Scientist: The target is a SecDF P1 head subdomain domain-containing protein from Myxococcia.

Target sequence: MSPRFRSFALRLVSTNPKAQRFSSWESGEIFPLSSRILLSGRHLREVRLLPDVRTGRPLIHLALRAGAKRRFALMTRRHKGRILAIVVGGKVVLAAPIYAQITSGILRIRLQKTQHIRRVYALITGR

Starting minibinder: MVEIIRAKYRLIFKFKSEKELDDFLKKYGNKEVKVSKNEYYKVTGALYVSENGKEVYYAVLKKIK

Here is the predicted structure of the unmutated complex.
Amino acid sequence: MSPRFRSFALRLVSTNPKAQRFSSWESGEIFPLSSRILLSGRHLREVRLLPDVRTGRPLIHLALRAGAKRRFALMTRRHKGRILAIVVGGKVVLAAPIYAQITSGILRIRLQKTQHIRRVYALITGR
Amino acid sequence: MVEIIRAKYRLIFKFKSEKELDDFLKKYGNKEVKVSKNEYYKVTGALYVSENGKEVYYAVLKKIK
């Protein structure tokens, strides 16, 4: 019973200036991204829209499937110092340096604008 | 209290508690953050991740000046 998650990809920010360019959801910033999709929606086990316990503001909870969890841990170890881009609907949601190996397979994303987080959630889940 | 991790034009402010992150975002979420003389950053979002079995809380910032 695998829910279909869509329009989601993890990519690295590329050092090649000729790499395909993606705009961001919340700014005009443009990112050259590697063509390699590290993980896609098919690697997600669960996508939930949760209220932040303290503020009530929505955040997106992503949980990876078990095999993808291990693959992501290896990727985050291998690519420390690179910038990981979360891409939804062909636009960058957030780009963050990979500081440490992530072993849990869980990411929670918070954005400045609530309307953006809700729309990103809708795209991933097909709602 | 807070760990600052620099990567080309990006910063992570790493907090060990959700409360610290929330307080930071409440105060600086829509403001320029002066990190040093002539270094200004803006919050772009937050990530909650697990490192070595412990949950850590990142504010993610980009350089603007």

Colleague: All structures and binding outcomes here are predictions, with no measurements behind them.

Scientist: Is there any binding benefit from the binder mutations I12T, N30K and V49P?

Colleague: None. They are a predicted liability, and the binder can't be placed reliably. I12 originally rests on target P97 and V49 on target I102, while N30 only grazes target Q112. Proline may disrupt the binder's fourth strand, which pairs with the target, but its effect isn't isolated.

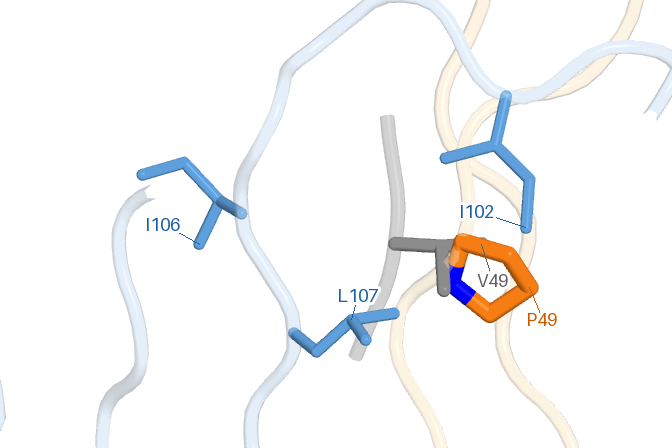
V49P near target I102, I106 and L107, with the old side chain gray, the new one orange and target residues blue. Dashes in these pictures mark polar contacts in a single prediction; the text counts only contacts that most of the models share.

Scientist: Is S50A with V60A beneficial, detrimental or neutral?

Colleague: Detrimental in the prediction, with no dependable bound structure. V60, on the fifth strand, covers target L94 and A96, and alanine may leave that hydrophobic patch underfilled. S50 loses a hydroxyl near target T103 and S104. The starting design remains the template.

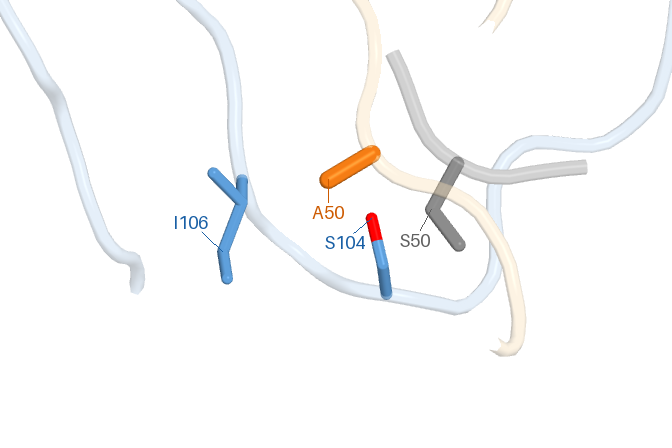
S50A beside target S104 and I106.

Scientist: If we introduce T44I and Y48Q, should the binder improve?

Colleague: Yes, improvement is expected, and this variant becomes the template. Both sit on the fourth strand. Where T44 makes only glancing contact, I44 lies against target L94 and forms a backbone hydrogen bond with target Q112. Q48 gives up tyrosine's hydrogen bonds to target D52 and R110 but stays paired with target R108. Better strand packing may outweigh that loss.

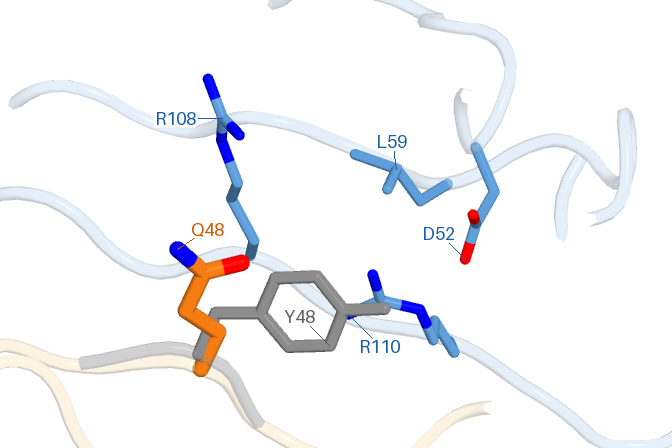
Y48Q among target D52, L59, R108 and R110.

Scientist: Does binding gain anything from D22T, V43I and V49L?

Colleague: Yes, a predicted benefit, so all three enter the template. On the helix, D22 forms a salt bridge with target R110 but sits near the negative target D52. Neutral T22 hydrogen-bonds to target R54 instead, and binder D23 gains a salt bridge to that arginine. Relieved repulsion is a plausible reason, since I43 still just brushes target Q112 and L49 keeps valine's contacts with target I102 and L107.

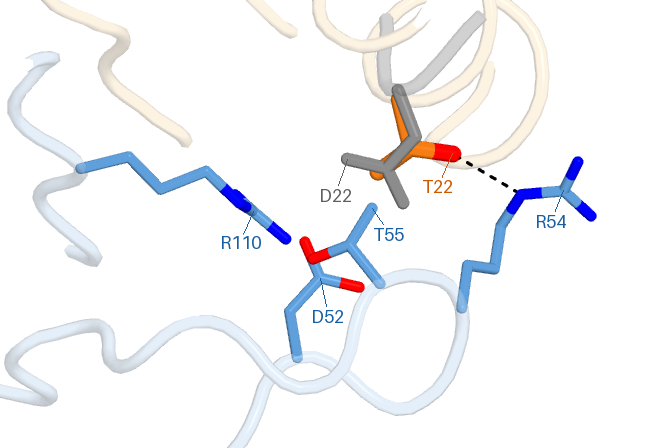
D22T with target D52, R54, T55 and R110.

Scientist: How would you label K19W, L21W and G45Y?

Colleague: Strongly detrimental, as modelled, and no credible complex emerges. In the template's helix, K19 lies against target R54 and L21 skims target R110. G45 sits in the pairing strand near target L94 and L111, where a ring may not fit, though any of these bulky replacements could contribute.

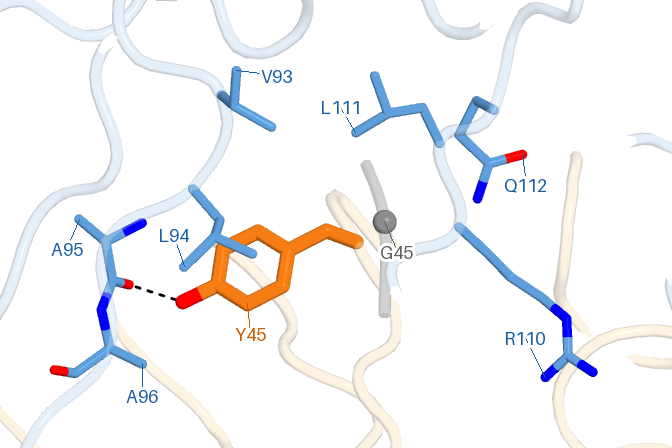
G45Y near target L94, R110, L111 and Q112.

Scientist: Should we expect improvement from A7F and K26I?

Colleague: Yes, better binding is expected, and both join the template. Neither old residue has a lasting target contact. F7, on the first strand, now reaches target I83, A96 and P97, while I26 on the helix meets target T55. Both plausibly help by burying nonpolar surface.

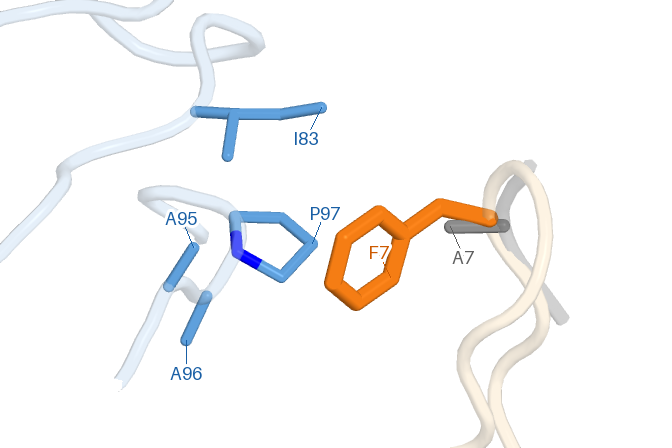
A7F beside target I83, A95, A96 and P97.

Scientist: Any benefit from Y9K with A46W?

Colleague: None. The pair is a large predicted liability, leaving the binder's placement uncertain. Y9 is a loop residue hardly touching target E29, whereas A46 nestles against target R110 and pairs with its backbone. Tryptophan may crowd that pairing.

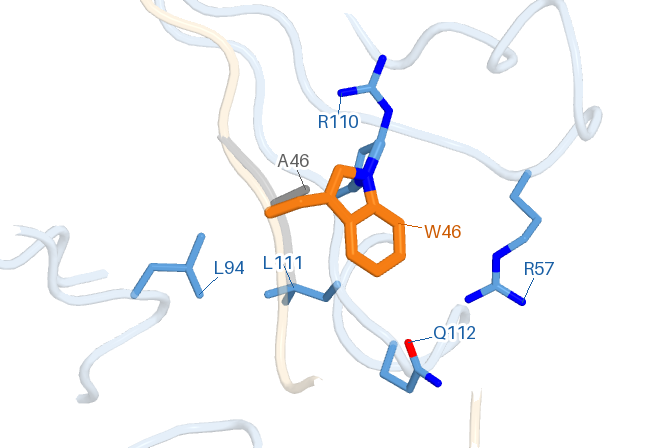
A46W among target R57, L94, R110 and Q112.

Scientist: Which label fits F7M with L49D?

Colleague: Detrimental, by a wide predicted margin. M7 keeps target I83 and P97 but loses A96, and D49 keeps target I102 but loses L107. Nearby, binder L47 leaves target L94, and binder S50 loses its backbone bond to target T103. A charge on this hydrophobic surface may unsettle the strand.

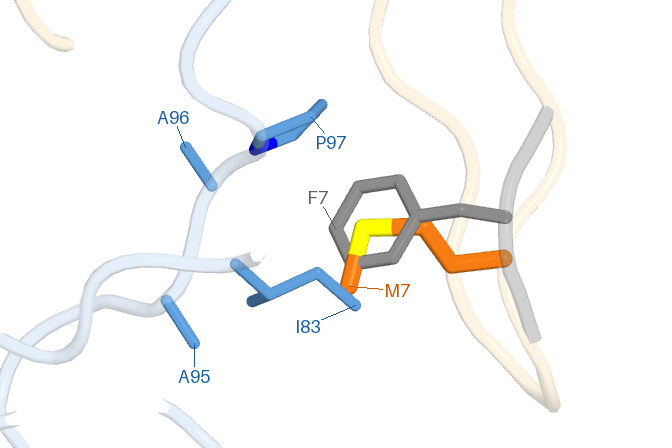
F7M with target I83, A95, A96 and P97.

Scientist: Would K19G and N52H improve the binder?

Colleague: No, expect a decline. G19 removes a positive charge near target R54 and bonds to it through the backbone, but binder T22 loses its own bond there. In a loop, H52 retains the backbone link to target Q101 and adds contact with target A100. Glycine's tendency to loosen helices may outweigh the gains.

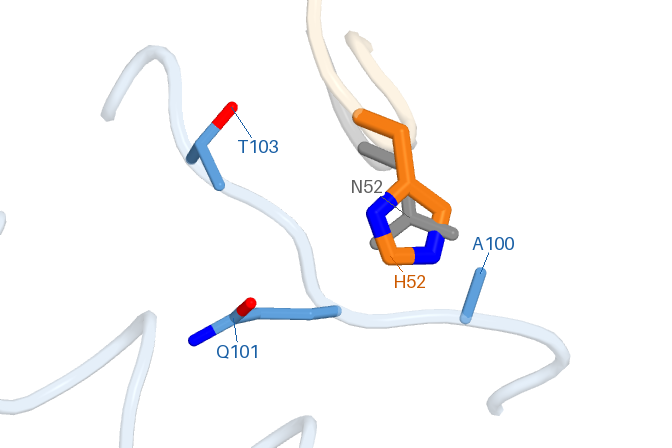
N52H near target A100, Q101 and T103.

Scientist: Is anything gained with Y9T and L21E?

Colleague: No, they are a major predicted liability. T9, like tyrosine, only grazes target E29. E21 turns a faint contact with target R110 into a salt bridge, while binder T22 loses its hydrogen bond to target R54. These contacts don't readily explain so large a drop.

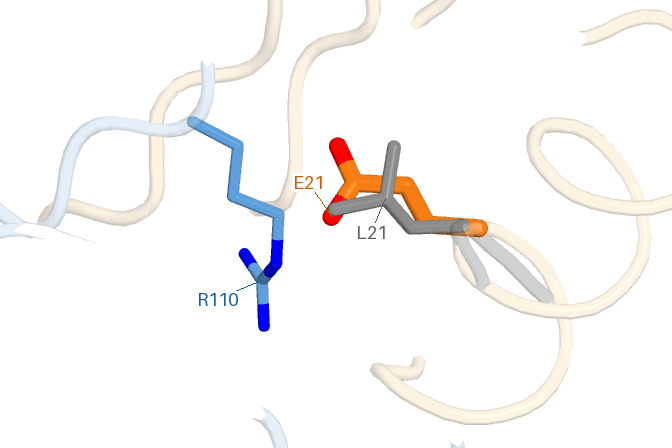
L21E beside target R110.

Scientist: Beneficial, detrimental or neutral for F7Y, Y9D and Q48Y?

Colleague: Strongly detrimental in the prediction. Y7 holds target I83 but loses A96 and P97, and D9 drifts from target E29. Y48 regains target L59, yet binder E18 and A46 lose their salt bridge and packing, respectively, with target R110. The hydroxyl at position 7 may suit its nonpolar patch poorly, but the causes can't be separated.

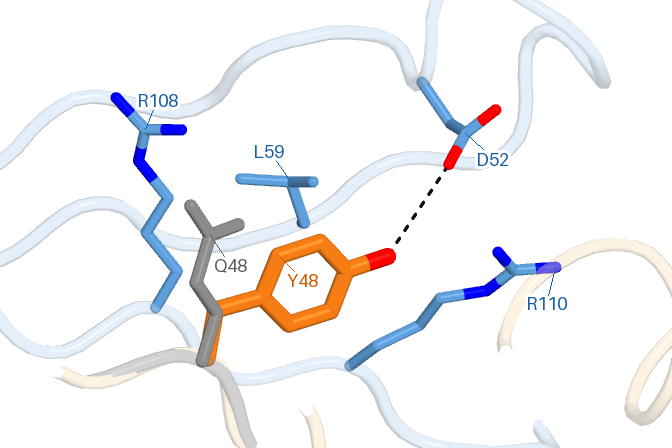
Q48Y among target D52, L59, R108 and R110.

Scientist: If we introduce R10F and L47E, should binding improve?

Colleague: No, expect a steep decline, with no trustworthy bound arrangement. The mutations remove the salt bridge from R10, on the second strand, to target E29, and put a charge where L47 meets target L94 and I109. Burying a carboxylate there is probably costly.

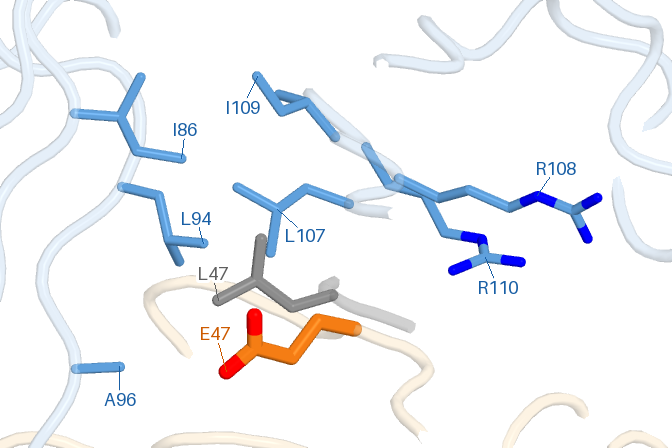
L47E near target I86, L94, L107 and I109.

Scientist: Any binding benefit from G45K and N52L?

Colleague: None. Predicted binding is far worse, and the complex is unresolved. N52 bonds to target Q101 through its backbone, which leucine could in principle preserve. Suspicion falls more on G45, close to target L94 and L111, where lysine, like tyrosine, may lack room.

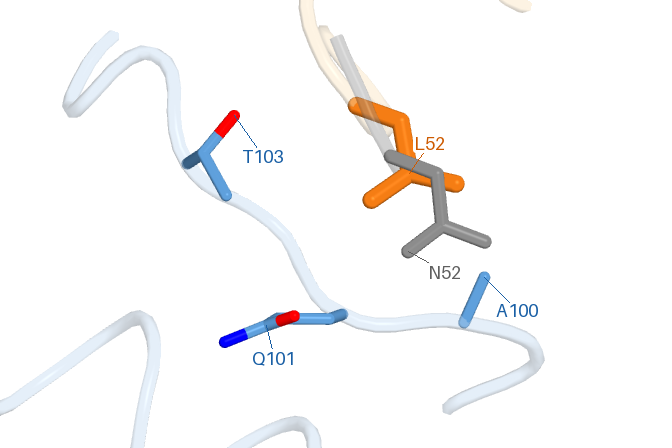
N52L with target A100, Q101 and T103.

Scientist: What label goes with L21W and Q48E?

Colleague: Detrimental, and heavily so as computed. W21 makes fuller contact with target R110, and E48 adds salt bridges to target R108 and R110. However, binder E18 loses its bridge to R110, and binder N30 its hydrogen bond to target Q112. The new contacts may displace existing ones, though that hardly accounts for the size of the decline.

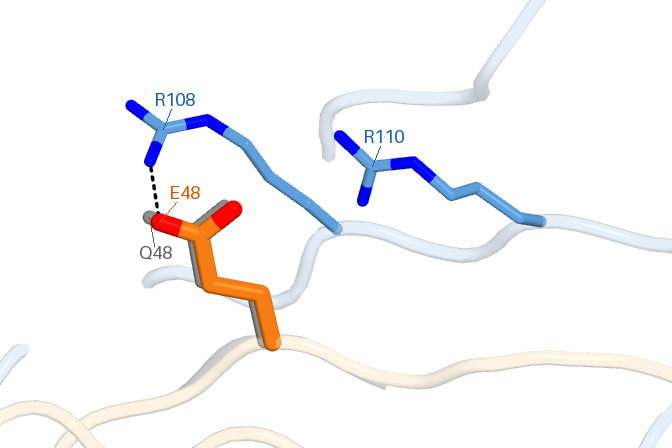
Q48E beside target R108 and R110.

Scientist: Should F7Y with E18K make a better binder?

Colleague: No, a decline is expected. Y7 again loses target A96 and P97. On the helix, K18 escapes glutamate's repulsion from target D52 but forfeits the salt bridge to target R110. Either loss could matter.

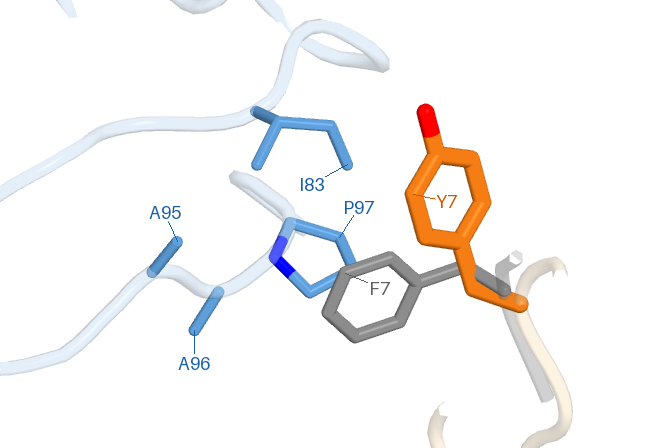
F7Y near target I83, A95, A96 and P97.

Scientist: Do Y9N and S50D bring any benefit?

Colleague: Yes, a predicted benefit, and this variant becomes the template. N9 stays marginal to target E29. S50 already bonds to target T103, but D50 hydrogen-bonds to the backbones and side chains of both T103 and S104. It also lies against target I102, which binder L49 releases. A carboxylate suits a loop offering amides and hydroxyls, so D50 is the likelier contributor, though it isn't tested alone.

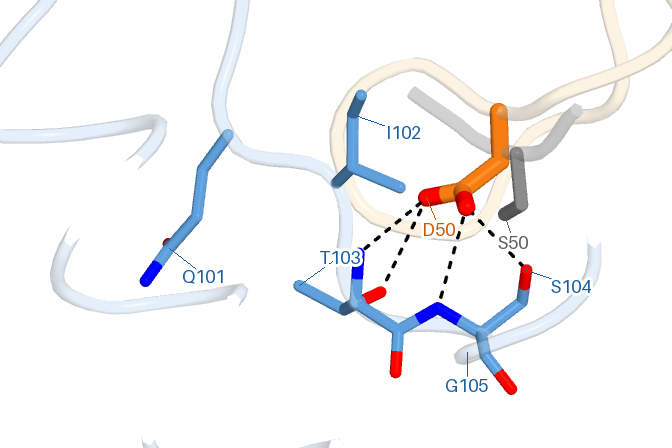
S50D beside the target loop from Q101 to G105.

Scientist: How would you classify F7N with A46D?

Colleague: Detrimental, by prediction. N7 scarcely reaches target I83, abandoning the patch that phenylalanine covers. D46 keeps its backbone pairing and adds a salt bridge to target R110, but binder E18 loses its own, and binder T22 lets go of target R54. The new bridge apparently doesn't repay those losses.

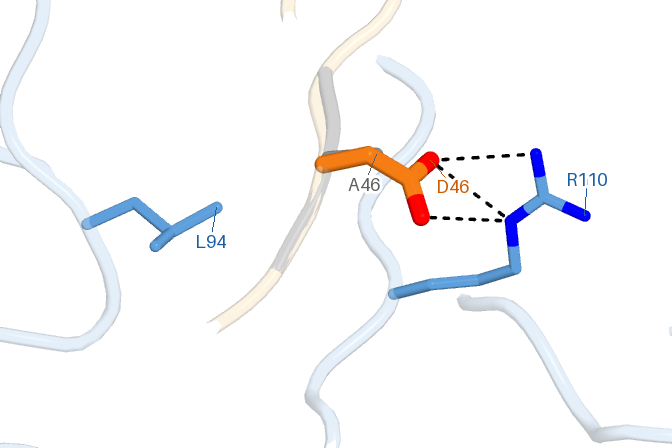
A46D with target L94 and R110.

Scientist: Which design is best overall?

Colleague: The one carrying A7F, Y9N, D22T, K26I, V43I, T44I, Y48Q, V49L and S50D. It is predicted to bind far better than the start, with a confidently modelled interface.

Final sequence: MVEIIRFKNRLIFKFKSEKELTDFLIKYGNKEVKVSKNEYYKIIGALQLDENGKEVYYAVLKKIK

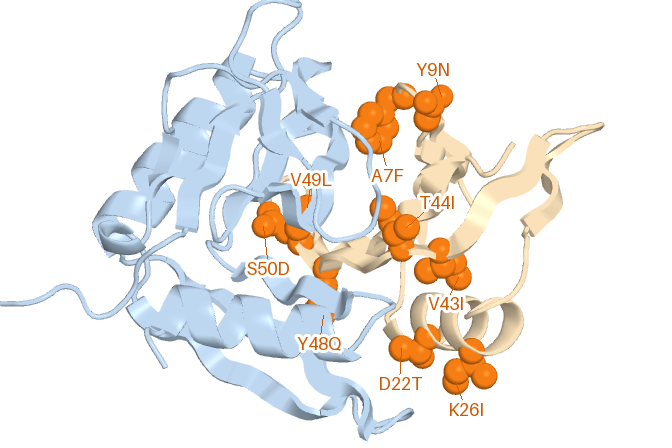
The final complex, with the target pale blue, the binder pale orange and side chains that differ from the start as orange spheres.

Scientist: So what does this target want from a binder?

Colleague: The predictions favor a strand in which binder I44, A46 and Q48 pair with the backbone of target Q112, R110 and R108, with positions 45 and 46 kept small. They favor nonpolar side chains on the hydrophobic face: F7 on target I83 and A95 to P97, I44 and V60 on target L94, and L49 on target L107. Around these, they favor polar partners: D50 for target T103 and S104, T22 and D23 for target R54, E18 for target R110, and R10 for target E29.

They disfavor variants with bulk at binder 45 or 46, acids at 47 or 49, proline in the pairing strand, or methionine, tyrosine or asparagine replacing F7. Variants adding salt bridges to target R110 from binder 21, 46 or 48 all fare worse too. Because every variant combines mutations, these single-position preferences remain inferences.